Substitutions in a minibinder for PTS transporter subunit EIIB

The target is PTS transporter subunit EIIB from Bacillaceae.

Target sequence: MITICRYIFSSKEDYKKRGKTNTSKGEKALQVLQALGGKENINNLDACITRLRVGIIDKSQVNHDQLKLLGAKGVLDVGNGIQAILGPTSEVLKNQIIDIIDQDETA

Starting minibinder: SPYEIMSEFMDEFRREHPEIADDFKDYMRRNAKKGYNFDEDVPFSDEDYDEMDRIWEDFKRRRRA

A model of the two together, with the target as the first chain:
Amino acid sequence: MITICRYIFSSKEDYKKRGKTNTSKGEKALQVLQALGGKENINNLDACITRLRVGIIDKSQVNHDQLKLLGAKGVLDVGNGIQAILGPTSEVLKNQIIDIIDQDETA
Amino acid sequence: SPYEIMSEFMDEFRREHPEIADDFKDYMRRNAKKGYNFDEDVPFSDEDYDEMDRIWEDFKRRRRA
């Protein structure tokens, strides 16, 4: 079973006293992860210089409007997922989302 | 606008890869199917973005050789 759900749901209670992990850099990545439906909705996460490529389990959980507010120039619905046109930032966001997911495993 | 989008793209790319940004820009110009110019105000399609990604992967591979 996955412990990440407990950390995702506590984002509104997230405080500066969480630890030595840098805080401000990950705020956009957390919002992107939430807009994708959370870790449990993602079966693949990859990036290139134009986009974030995401394998999605349930596409109805993806918030396209939120992704556009977060900077995506477009959100493409592809066979088994979505692609968000976030440009060169996509690789940074991918790595930051992975870090968020990995931090939840320390509980 | 498309021009502003590409300008921001190259600014971000240069920030991430400062040593190779001009080389990559030139490489894309030479290797794009439709000799498009990043300095032009031309809308990019999904296929244009796919081509940019493929050219980037090819550019990285050539640099390692």

Every structure and verdict here comes from computation, not from measured binding.

The first round changes the binder's Ile5, in a loop, and Phe13, in helix 1. The starting design has no reliable pose, so neither has known contacts. Is I5L/F13Y predicted to improve or worsen binding?

Result: Worsen it. The variant has no reliable pose either, leaving no contacts to explain why.

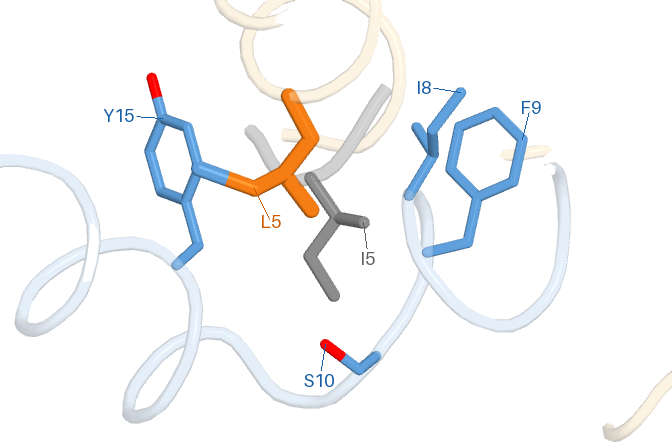
I5L near target Ile8, Phe9 and Tyr15, with the old binder overlaid on the new pose, the old side chain gray, the new one orange and target residues blue. Throughout, dashed lines are the polar contacts of just the one model drawn; the text goes by what most predictions agree on, which may be fewer bonds.

F13L/Y49L puts leucine in place of aromatic residues in helices 1 and 3. Does it show enhanced predicted affinity over the starting design?

Result: No, diminished. The binder still finds no settled position, so the cause is unclear.

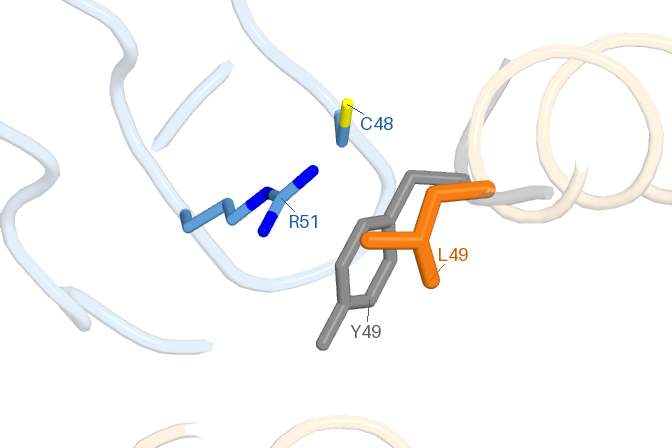
Y49L near target Cys48 and Arg51, with the old binder overlaid on the new pose.

E4M/H17Y/F44L changes three loop residues, again with no known contacts. Is it expected to out-bind the starting design?

Result: Yes, and it becomes the current lead. A pose emerges, with Met4 against target Lys73, Gly87 and Pro88. Tyr17 grazes target Pro88 and Glu91, while Leu44 makes no lasting contact. Methionine may suit this largely nonpolar patch better than glutamate, though no substitution is tested alone.

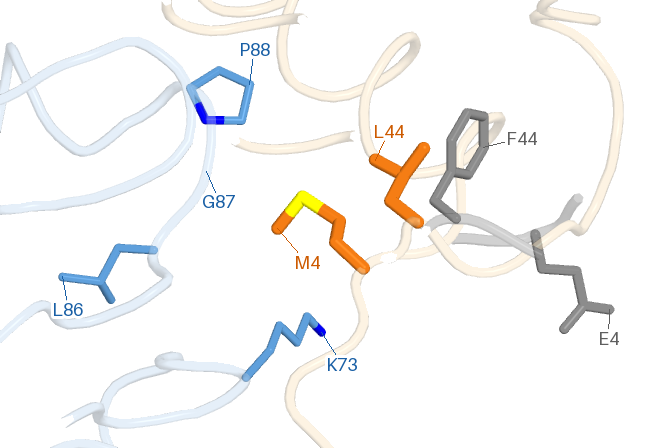
E4M/F44L with target Lys73, Leu86, Gly87 and Pro88, the old binder overlaid on the new pose.

In helix 1, Phe9 and Phe13 both rest on target Ile49 and Pro88, and Phe9 also meets target Thr50. Glu57 in helix 3 has no steady partner. Assume F9A/F13W/E57L were introduced. Is binding predicted to drop?

Result: Yes, and the pose becomes uncertain. Removing one ring and enlarging the other plausibly spoils their hydrophobic fit.

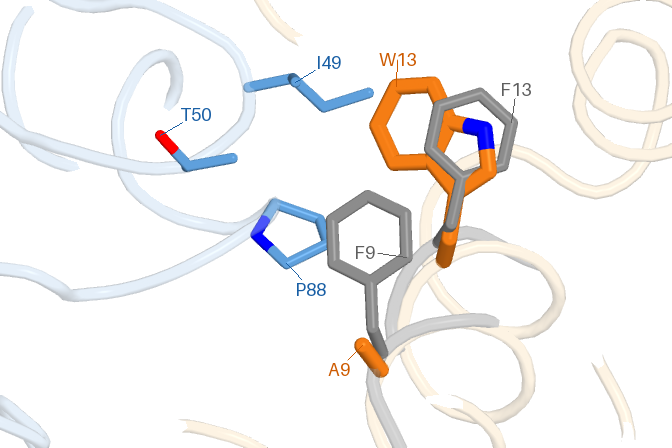
F9A/F13W with target Ile49, Thr50 and Pro88, the variant overlaid on the earlier pose.

Next comes M6S/F13L/Y49I/R62A. Phe13 covers target Ile49 and Pro88, Tyr49 leans on target Thr50 and Arg51, and Met6 and Arg62 have no steady contacts. Does the model say binding improves or worsens?

Result: It improves greatly, making this the current lead. Leu13 keeps both partners, and the binder's Ile49 meets target Thr50 and Ile85. Met4 and Met52 gain target Thr50, and Tyr17 gains target Ile49. Met4 leaves target Gly87, and Lys60 loses its salt bridge to target Glu91. Smaller hydrophobic side chains may let the helices settle closer, but the credit belongs to the whole set.

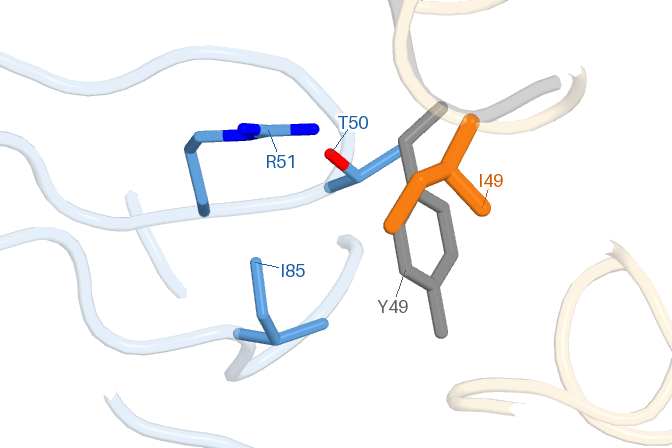
Y49I with target Thr50, Arg51 and Ile85.

Neither Asp11 in helix 1 nor Asp41 in a loop steadily touches the target. Does D11R/D41P show enhanced predicted affinity over the current lead?

Result: Yes, enhanced, and it takes over as the current lead. Neither new residue makes a steady contact, although Met4 picks up target Lys73. A stiffer loop or reduced negative charge might help, but the contacts do not establish a cause.

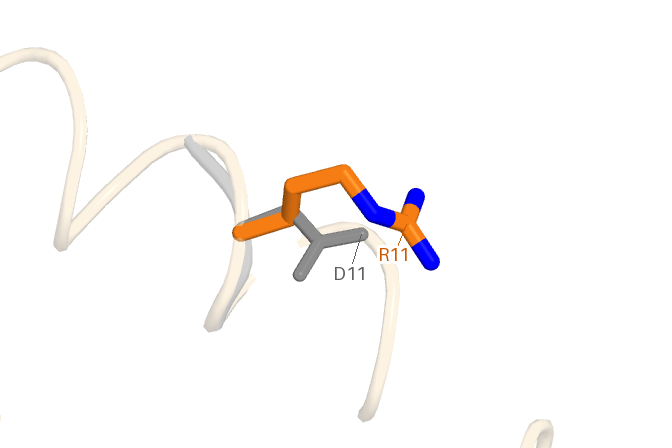
D11R, with the old binder overlaid on the new pose and no target residue close enough to draw.

G35P/N37D/I49L alters two loop residues without target partners, plus the binder's Ile49, which touches target Thr50 and Ile85. Is it expected to out-bind the current lead?

Result: No, it roughly ties, and the lead stays. Leu49 keeps target Thr50 but not Ile85, and Met4 loses target Thr50 and Lys73. These contacts may be dispensable, or the loop changes may compensate.

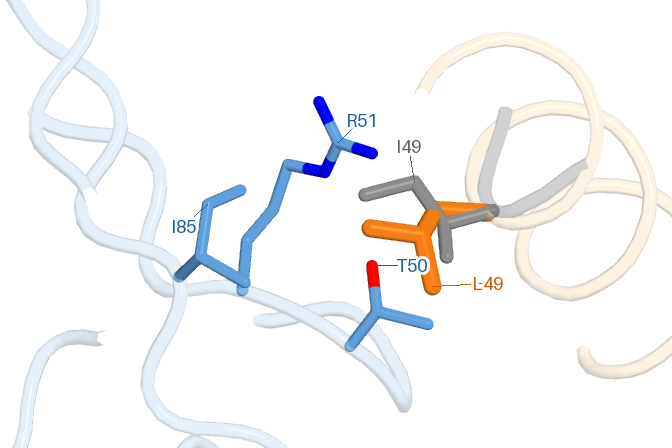
I49L with target Thr50, Arg51 and Ile85.

Glu12 in helix 1 lies against target Pro88. Just beyond, Tyr17 touches target Ile49 and hydrogen-bonds to target Glu91, while Glu19 has no partner. With E12A/Y17A/E19K, is binding predicted to drop?

Result: Yes, sharply, with no dependable pose left. Alanine offers neither tyrosine's hydroxyl nor the reach of either original side chain, which probably weakens the hold on this patch.

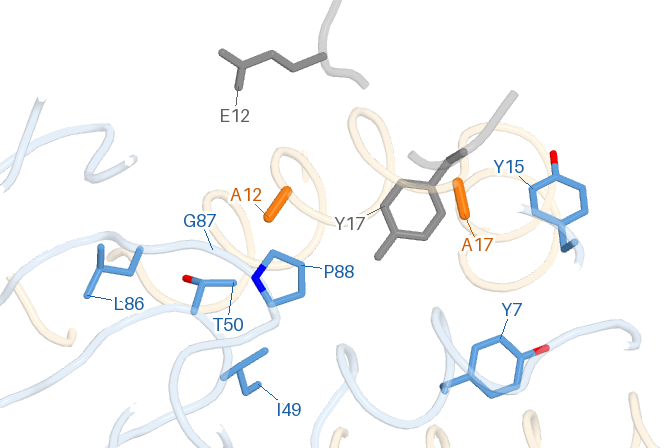
E12A/Y17A with target residues including Ile49, Thr50 and Pro88.

Asp53 in helix 3 nestles against target Cys48 and Thr50. It hydrogen-bonds to the backbone of target Ile49 and Thr50 and to the Thr50 side chain, and forms a salt bridge with target Arg51. Glu57 only brushes target Ala47. Is D53H/E57D predicted to improve or worsen binding?

Result: Worsen it greatly, and the pose is lost. A small carboxylate suits a loop offering hydrogen-bond donors beside an arginine. Bulkier, mostly neutral histidine probably cannot fill that role.

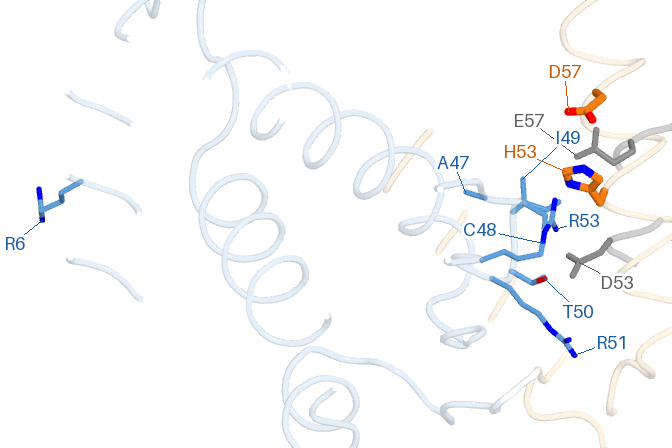
D53H/E57D with target Ala47, Cys48, Ile49, Thr50 and Arg51.

Consider L13F/Y17H/I49L/W56Y. Leu13, Tyr17 and helix 3's Trp56 all touch target Ile49, Tyr17 bonds to target Glu91, and the binder's Ile49 meets target Thr50 and Ile85. Does this variant show enhanced predicted affinity?

Result: No, diminished. Tyr56 holds target Ile49, but Phe13 touches only target Pro88, His17 merely skims target Pro88 and Glu91, and Leu49 loses target Ile85. Met4 trades target Thr50 for Ile85 and Gly87, and Phe24 reaches target Ile49. These gains apparently cannot offset the lost packing and hydrogen bond.

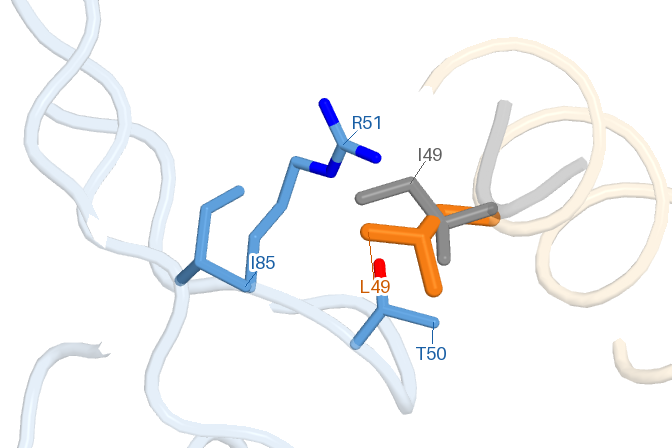
I49L with target Thr50, Arg51 and Ile85.

M4P/L13F/P43E/W56Y repeats two of those substitutions and adds loop changes at Met4, which touches target Thr50 and Lys73, and Pro43, which has no partner. Is it expected to out-bind the current lead?

Result: No, it falls far short, and the pose shifts. Pro4 keeps only target Thr50, and Phe13 again misses target Ile49. Tyr17 loses both partners and the binder's Ile49 loses target Ile85, though Lys60 regains target Glu91. The shift may be costly because it dislodges Tyr17.

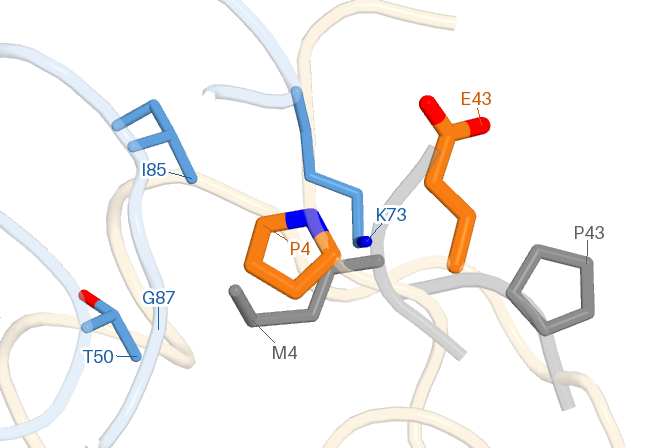
M4P/P43E with target Thr50, Lys73, Ile85 and Gly87.

Glu12 rests on target Pro88, Asp53 bonds to the target's Ile49, Thr50 and Arg51, and Glu57 skims target Ala47. Assume E12P/D53E/E57M were introduced. Is binding predicted to drop?

Result: Yes, steeply, and no reliable pose remains. Glutamate keeps the charge but may be too long for aspartate's hydrogen bonds. Proline could also disrupt helix 1, so the blame cannot be separated.

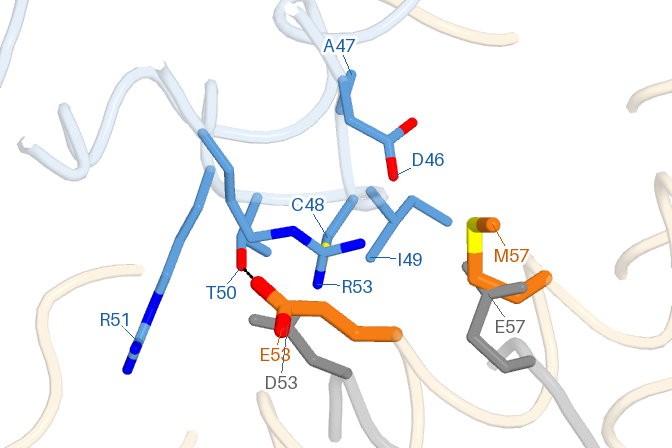
D53E/E57M with target residues including Cys48, Ile49, Thr50 and Arg51.

Glu16 in helix 1 forms a salt bridge with target Lys25 and lies against target Pro88 and Thr89. Nearby, Glu12 touches target Pro88, and Tyr17 spans target Ile49 and Glu91. Does the model say E12L/E16Y/Y17N improves or worsens binding?

Result: It worsens greatly, leaving the pose uncertain. Tyr16 lacks the charge for the salt bridge, and Asn17 is probably too short to span both partners.

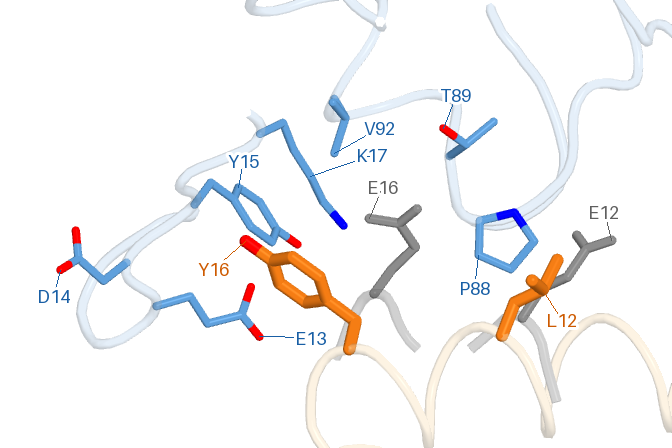
E12L/E16Y with target residues including Pro88, Thr89 and Val92, the variant overlaid on the earlier pose.

In the opening loop, Tyr3 touches target Lys73. Phe9 covers target Ile49 and Pro88, Tyr17 holds target Ile49 and Glu91, and Glu19 is unpartnered. Does Y3R/F9Y/Y17L/E19F show enhanced predicted affinity?

Result: No, greatly diminished. Arg3 moves to target Ile85, and Met4 also leaves target Lys73. Tyr9 keeps target Pro88 but trades packing on target Ile49 for a backbone hydrogen bond, while Leu17 only grazes that residue. Phe24 and Trp56 gain target Ile49 and Cys48 respectively. Poorer hydrophobic cover and the missing bond to target Glu91 likely outweigh the gains.

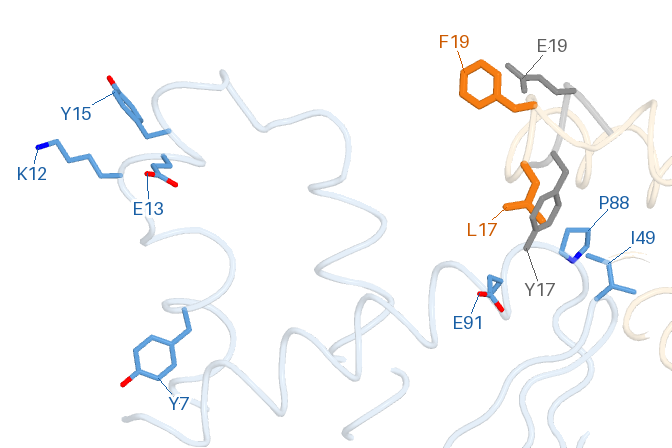
Y17L/E19F with target residues including Ile49, Pro88 and Glu91.

Asp23 in helix 2 and Glu47 in helix 3 have no steady target contacts. Is D23E/E47D expected to out-bind the current lead?

Result: No, it about ties and is not kept. Both residues stay acidic and unpartnered, which probably explains why little changes.

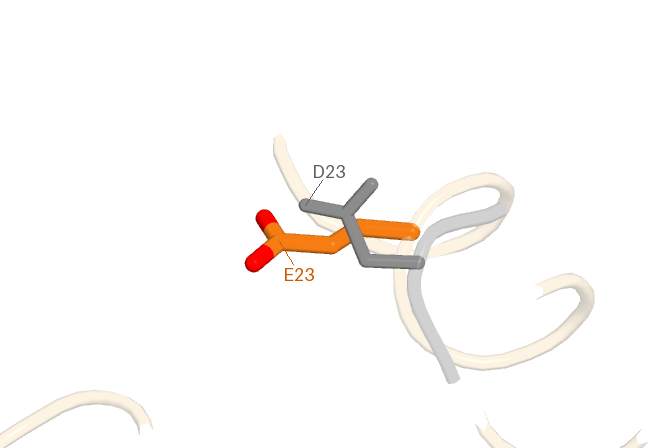
D23E, with no target residue close enough to draw.

Phe9 and Tyr17 share target Ile49, Tyr17 bonds to target Glu91, and Asp50 in helix 3 forms a salt bridge with target Arg51. With F9L/Y17F/D50P, is binding predicted to drop?

Result: Yes, heavily. Leu9 touches target Thr50 and Pro88, and Phe17 only Pro88. Neither Pro50 nor Asp53 pairs with target Arg51, and the binder's Ile49 and Met52 lose target Ile85 and Thr50 respectively. Phe24 reaches target Ile49, and salt bridges link Glu8 to target Lys73 and Lys60 to target Glu91. Proline may distort helix 3, compounding the loss of Tyr17's hydroxyl.

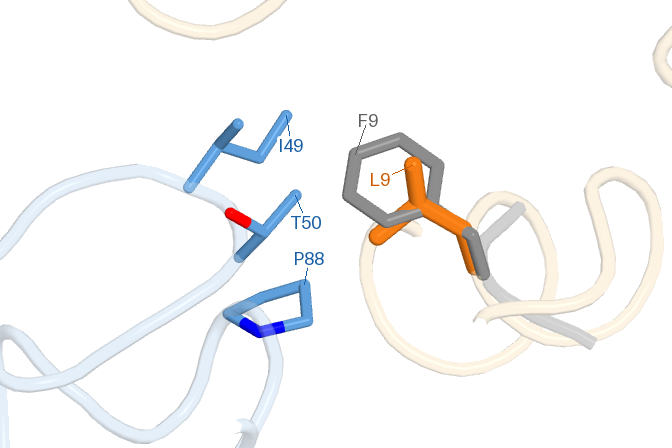
F9L with target Ile49, Thr50 and Pro88, the old binder overlaid on the new pose.

The best design carries E4M/M6S/D11R/F13L/H17Y/D41P/F44L/Y49I/R62A. It has a confidently modelled interface and far better predicted binding than the start.

Final minibinder: SPYMISSEFMRELRREYPEIADDFKDYMRRNAKKGYNFDEPVPLSDEDIDEMDRIWEDFKRARRA

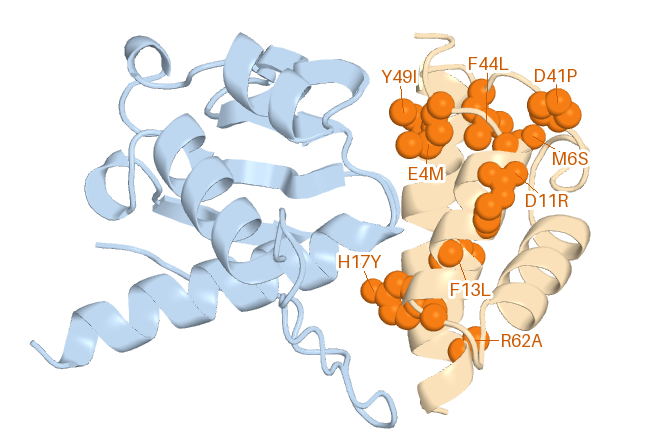
The final complex, with the target pale blue, the binder pale orange and side chains that differ from the start as orange spheres.

The predictions favor hydrophobic cover for the target's Ile49 and Pro88. The binder's Phe9 and Leu13 touch both, with Trp56 on the former and Glu12 on the latter. Met4, Met52 and a branched hydrophobic residue at binder position 49 surround target Thr50, while Tyr3 and Met4 rest on target Lys73.

They also favor precisely placed polar groups. The short carboxylate of Asp53 grips the target's Ile49–Thr50 loop and joins Asp50 in pairing with target Arg51. Glu16 complements target Lys25, and Tyr17 offers a ring to target Ile49 and a hydroxyl to target Glu91.

The modelled results argue against replacing the binder's Phe9, Tyr17 or Asp53, enlarging Leu13, or putting proline at helical contact positions. Since substitutions always came in groups, each preference for a single position remains an inference.